User: How can a nanobody grip a surface made largely of alanine and glycine, with few large side chains to hold and some acidic groups to satisfy? That is the problem at this site on a ketosteroid isomerase-like protein from Actinomycetes.

Target: MSSAEQVVRTYFDALEAQDLATVAAALAEDVVWHQPGANRFSGVQRGATAVGAMIAGMTEISGGSFALTVTAPLLVNDDTVAAHIHFSASRDGATLDQDGIDVLKVTDGKISEVWLFSADQPAEDAFWG

Starting nanobody: QVQLQESGGGLVQAGDSLRLSCAASGRTVKHYALGWFRQAPGKEREFVAASLWVDNYADSVKGRFTISRNNAKNTVYLQMNSLKPEDTAVYYCVASNRWISEKYPRPEKSGYWGQGTQVTVSS

Structure prediction before any mutation:
């Protein structure tokens, strides 16, 4: 298993277990996160604090129901990992339940850049608002 | 393992200020949610404030209390201004690898707790 693959596996396992201390430790301080679409979280989140605030916001809006799992073996190209994911959440009678892809770059043993690709962007945008 | 030690409690008059401190030892808590809960006589333990990426507060203390942290000193603080008799309680420090807020006050499943420090506010 490559070092990039190990870093990304640790990150997703921690996220699934809601171990946010381990999630935070896996992110570079200057991480760059590209959220798709036209919702309150969309755009480029720069730095671990901004990414953390996004995670906190998703948790608060979804009443703690946000869940994300890896649904296929990780695909690796040098320091870049592509992950098939499924993510879901509930809020005020609405649900989000869809597949996507995370592409994650690892630098110096930390996640340094991430791009999310969502299967149903209109549904995601409507859900987050 | 993480050990938490609170300090700074005491007896004060309504309107006074106090600053609570909580020092963590055993390991760094840099990436932990750090927070404060309190338990008044005859009441259940309730969320006061927590800090992880953002700071959040119970509605009853917003505008009066400020949480802050110093990761280099492995310490979290609670600045309590405009104290009221209703703030009388034992204040507990908590460190958790899980999210903590007024909506999600479940640190007992994955958190470390201090012994508590008494705050008494007389009218």
């Amino acid at each position: 298993m490559s070092s990039a693959e190990q870093v990304v596996r640790t990150y997703f396992d921690a996220l699934e277990a809601q171990d946010l201390a381990t999630v935070a430790a896996a992110l570079a301080e200057d991480v760059v996160w590209h959220q798709p679409g036209a919702n309150r979280f969309s755009g480029v989140q720069r730095g671990a604090t901004a990414v953390g605030a996004m995670i906190a916001g998703m948790t608060e809006i979804s009443g703690g129901s946000f869940a994300l799992t890896v649904t296929a073996p990780l695909l690796v190209n040098d320091d870049t990992v592509a992950a098939h994911i499924h993510f879901s959440a509930s809020r005020d009678g609405a649900t989000l339940d869809q597949d996507g892809i995370d592409v994650l770059k690892v630098t110096d043993g930390k996640i340094s850049e991430v791009w999310l690709f969502s299967a149903d962007q209109p549904a995601e945008d409507a859900f987050w608002g | 393992q993480v050990q938490l030690q609170e300090s700074g409690g005491g007896l004060v008059q309504a309107g006074d200020s106090l600053r609570l401190s909580c020092a963590a030892s055993g390991r760094t808590v840099k990436h932990y949610a750090l927070g404060w809960f309190r338990q008044a006589p005859g009441k259940e333990r309730e969320f006061v404030a927590a800090s992880l990426w953002v700071d959040n507060y119970a509605d009853s203390v917003k505008g009066r209390f400020t949480i802050s942290r110093n990761n280099a000193k492995n310490t979290v603080y609670l600045q309590m201004n405009s104290l009221k008799p209703e703030d009388t309680a034992v204040y507990y420090c908590v460190a958790s690898n899980r999210w903590i807020s007024e909506k999600y006050p479940r640190p007992e499943k994955s958190g470390y707790w201090g012994q508590g420090t008494q705050v008494t506010v007389s009218s």

Model: It has to fit closely against the helices and replace the water it strips from polar groups. All structures and outcomes here are computed predictions rather than measurements. Numbering runs sequentially along each chain, with no antibody scheme.

User: What does L52R do in the nanobody's CDR2?

Model: L52 only grazes target L20. Predicted affinity decreases sharply relative to the parent sequence, meaning the best design so far. The variant has no reliable bound model, perhaps because a long, charged side chain fits poorly beside a nonpolar patch.

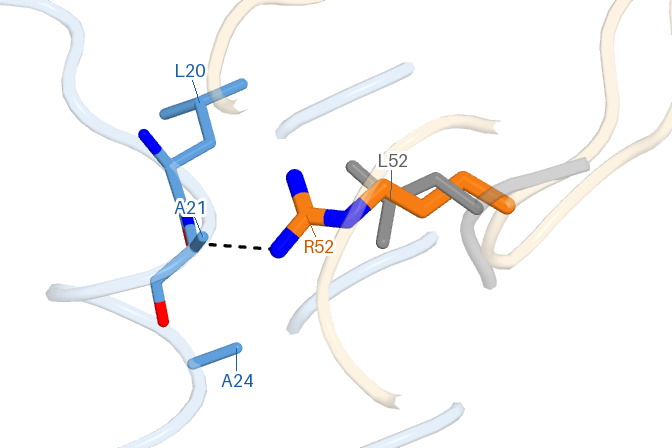
L52R is shown with the old side chain gray, the new one orange, and target L20, A21 and A24 blue. Dashes in these pictures mark polar contacts in a single prediction; a bond that most other predictions lack is treated as absent in the text.

User: What about N97S, in CDR3?

Model: N97 rests against target D19 and hydrogen-bonds to it, while its backbone bonds to that of target L20. The swap is predicted to be neutral and is not kept. Serine loses D19 but makes backbone bonds to target L20 and A21, and binder L52 settles against L20, so gains may offset losses.

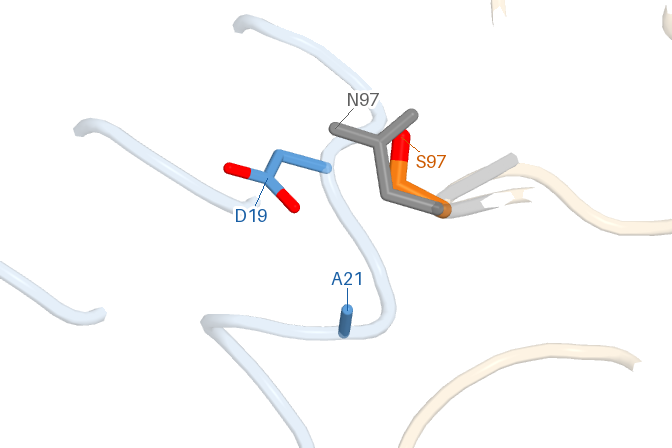
N97S is shown with target D19 and A21.

User: And H31K, in CDR1?

Model: H31 lies across target A21, A24 and A25. This variant scores below the parent sequence. Lysine forms a salt bridge with target E29, and binder R106 gains a hydrogen bond to target Q18, but the A25 contact disappears. A flat ring over alanines may be worth more than those polar gains.

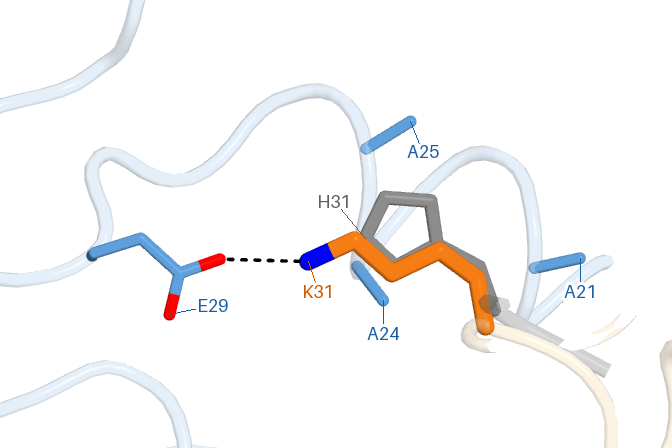
H31K is shown with target A21, A24, A25 and E29.

User: How does N97Y fare?

Model: It replaces the asparagine that bonds to target D19, and predicted affinity decreases. Tyrosine leans on D19 without a hydrogen bond and makes backbone bonds to target L20 and A21. Serine gives up the same bond without a net cost, so bulk may be the problem.

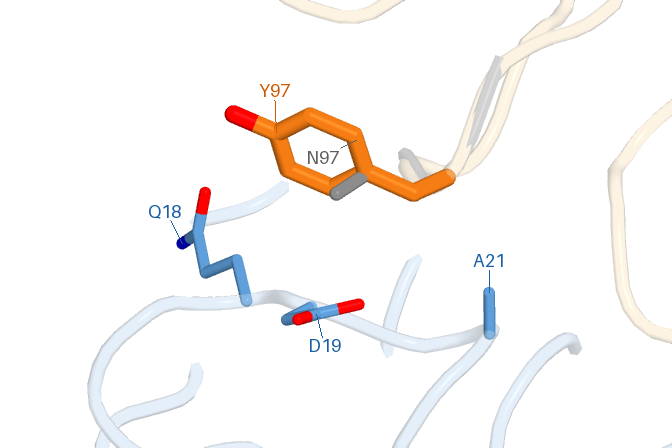
N97Y is shown with target Q18, D19 and A21.

User: What happens with W53Q, in CDR2?

Model: W53 covers target L20, A24 and G52. The swap is predicted to be strongly deleterious, and no dependable complex emerges. Glutamine probably cannot replace a broad ring spanning neighboring helices.

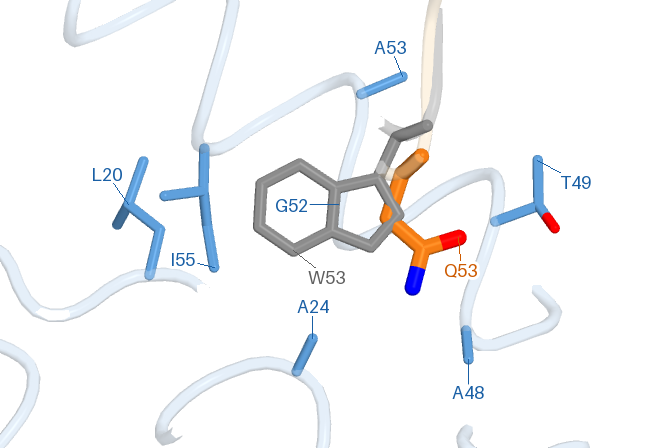
W53Q is shown with target L20, A24, G52 and I55.

User: And T28D, in CDR1?

Model: T28 has no persistent contact with the target. Predicted affinity increases, so T28D joins the parent sequence. Aspartate has no lasting contact either, although binder L52 now rests on target L20. The contacts do not clearly explain the gain.

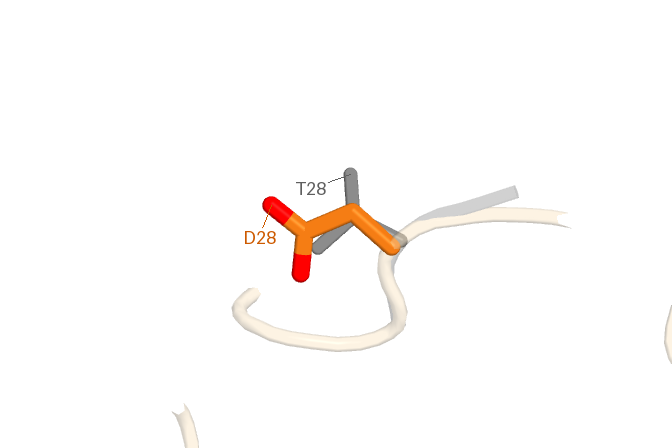
T28D is shown with no target residue near enough to draw.

User: What does W53F do on that background?

Model: The tryptophan sits over target L20, A24 and G52, and its replacement scores below the parent sequence. Phenylalanine touches target A24, G52 and A53 but misses L20, and binder K103 loses a hydrogen bond to the target E60 backbone. The smaller ring seems to fill the role only partly.

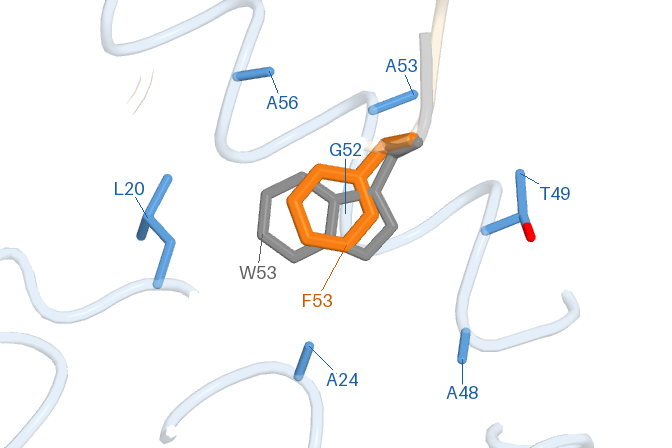
W53F is shown with target L20, A24, G52 and A53.

User: How about V54L, next door?

Model: V54 sits against target A53. Leucine is predicted to be deleterious. It keeps that contact, and binder Y104 gains one with target T59, but binder L52 parts from target L20. The extra length may nudge CDR2 out of place.

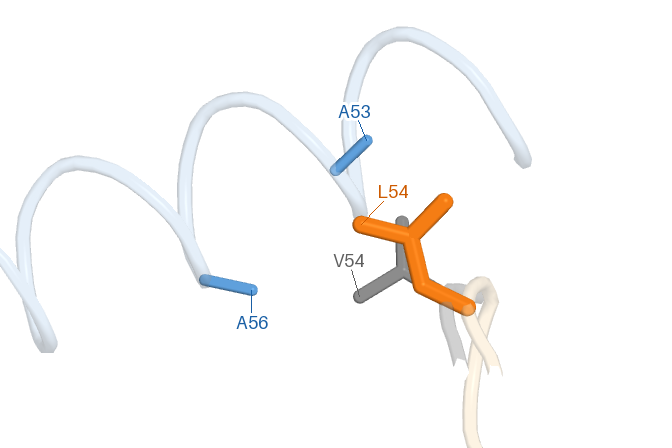
V54L is shown with target A53 and A56.

User: What comes of W99N, in CDR3?

Model: W99 lies along target A56, T59 and E60 and hydrogen-bonds to E60. Predicted affinity decreases steeply, and the nanobody cannot be placed with confidence. Asparagine can donate a hydrogen bond, but likely lacks the necessary reach and surface.

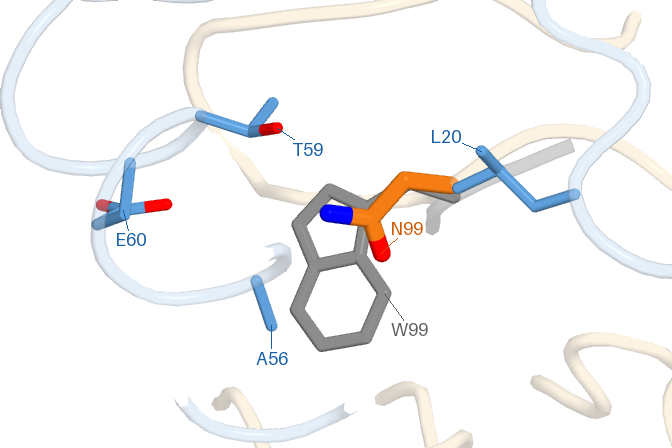
W99N is shown with target A56, T59 and E60.

User: And S101N?

Model: S101, also in CDR3, hydrogen-bonds to target E60. The variant scores far below the parent sequence. Asparagine merely brushes E60, and binder K103 loses its bond to that residue's backbone, suggesting that the local geometry suits a compact hydroxyl.

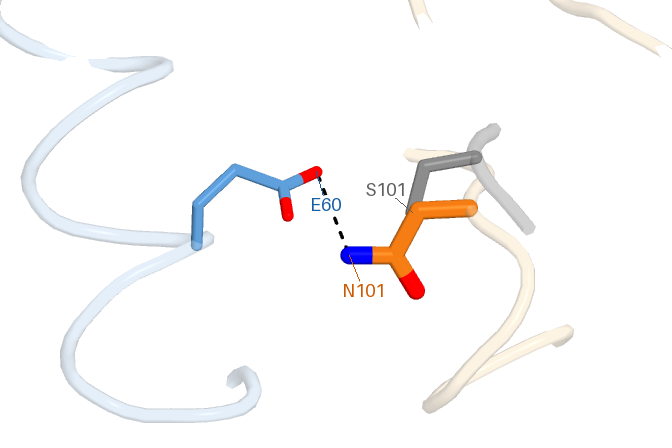
S101N is shown with target E60.

User: What about Y104N, further along CDR3?

Model: In the parent sequence, Y104 contacts target E60, G63 and G64 and hydrogen-bonds to the glycines' backbones. The swap is predicted to be beneficial and is carried forward with T28D. Asparagine still touches G63 and bonds to the G64 backbone, but trades the G63 bond for one to E60. A short amide may link the helix end and the adjoining loop more neatly.

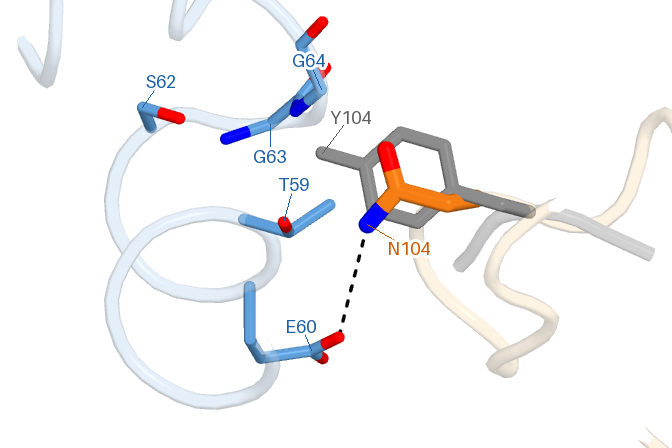
Y104N is shown with target E60, G63 and G64.

User: How does N104K compare?

Model: N104 bridges target E60 and the G63–G64 loop. With lysine, predicted affinity decreases greatly, leaving no trustworthy bound arrangement. Hydrogen-bond geometry apparently matters more here than a positive charge near the glutamate.

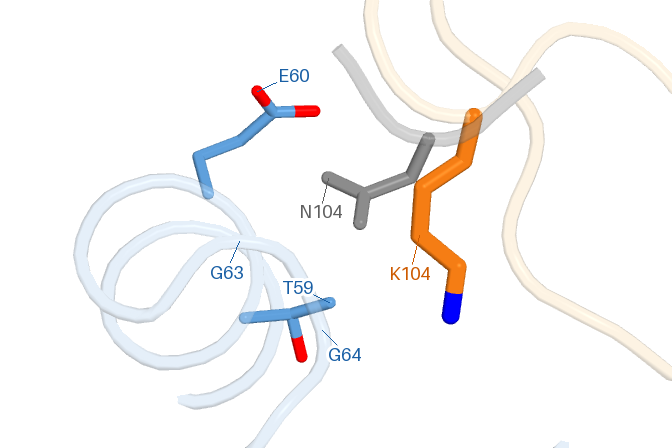
N104K is shown with target E60, G63 and G64.

User: What does R98I do in CDR3?

Model: R98 lies against target Q18 and hydrogen-bonds to it. Isoleucine scores far below the parent sequence. It hardly reaches Q18, and binder W53 loses contact with target I55. A short, branched hydrocarbon probably cannot serve this polar loop.

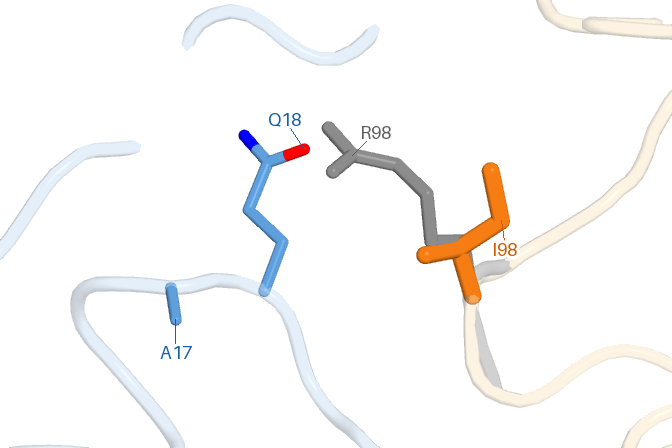
R98I is shown with target A17 and Q18.

User: And W99H?

Model: W99 now covers target A56 and T59 and bonds to target E60. The swap is predicted to be highly deleterious. Histidine retains those contacts, but binder L52 and W53 lose target L20 and I55, respectively. The full indole may help seat CDR2 as well.

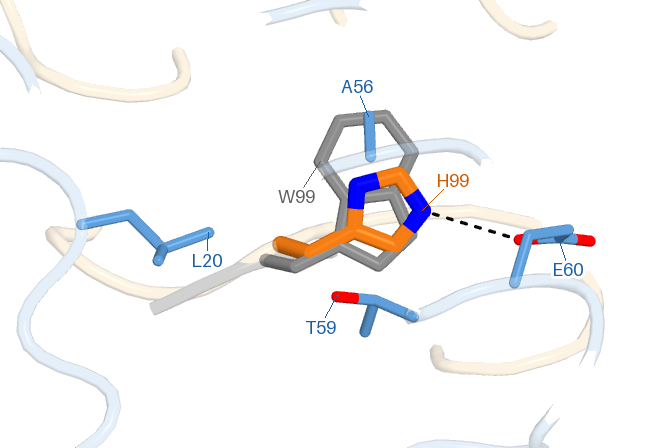
W99H is shown with target L20, A56, T59 and E60.

User: What happens with R98T?

Model: It removes the arginine bonded to target Q18, and predicted affinity decreases. Threonine only skims target Q18 and L20, while binder L52 slips off L20. Polarity without length appears insufficient.

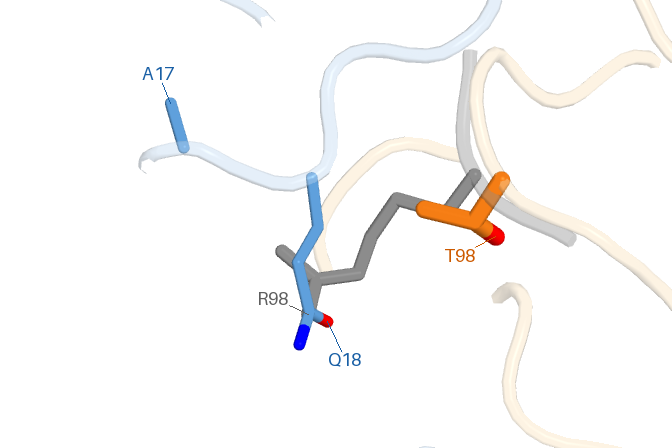
R98T is shown with target A17 and Q18.

User: Which design comes out best overall?

Model: T28D+Y104N scores far above the starting nanobody and has a confidently predicted interface.

Its sequence: QVQLQESGGGLVQAGDSLRLSCAASGRDVKHYALGWFRQAPGKEREFVAASLWVDNYADSVKGRFTISRNNAKNTVYLQMNSLKPEDTAVYYCVASNRWISEKNPRPEKSGYWGQGTQVTVSS

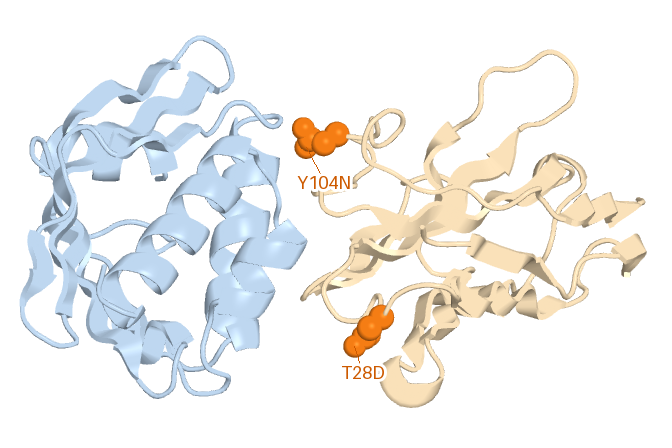
The whole complex is shown with the target pale blue, the binder pale orange and the T28D+Y104N side chains as orange spheres.

User: So what does this target want from a binder?

Model: The predictions favor broad rings over its helices: binder W53 on target L20, A24, G52 and I55, binder W99 on target A56 and T59, and binder H31 on target A21, A24 and A25. Beside these, binder positions 52 and 54 do best with leucine and valine.

At the polar edges, they favor hydrogen-bonding groups of suitable length. Binder W99, S101 and N104 converge on target E60, with binder K103 holding its backbone, while the long binder R98 reaches target Q18. Binder position 97 accepts asparagine or serine, and aspartate is preferred at 28 for unclear reasons.

They argue against shrinking either tryptophan, shortening binder R98, enlarging binder positions 54, 97 or 101, and placing long, positively charged side chains at 31, 52 or 104.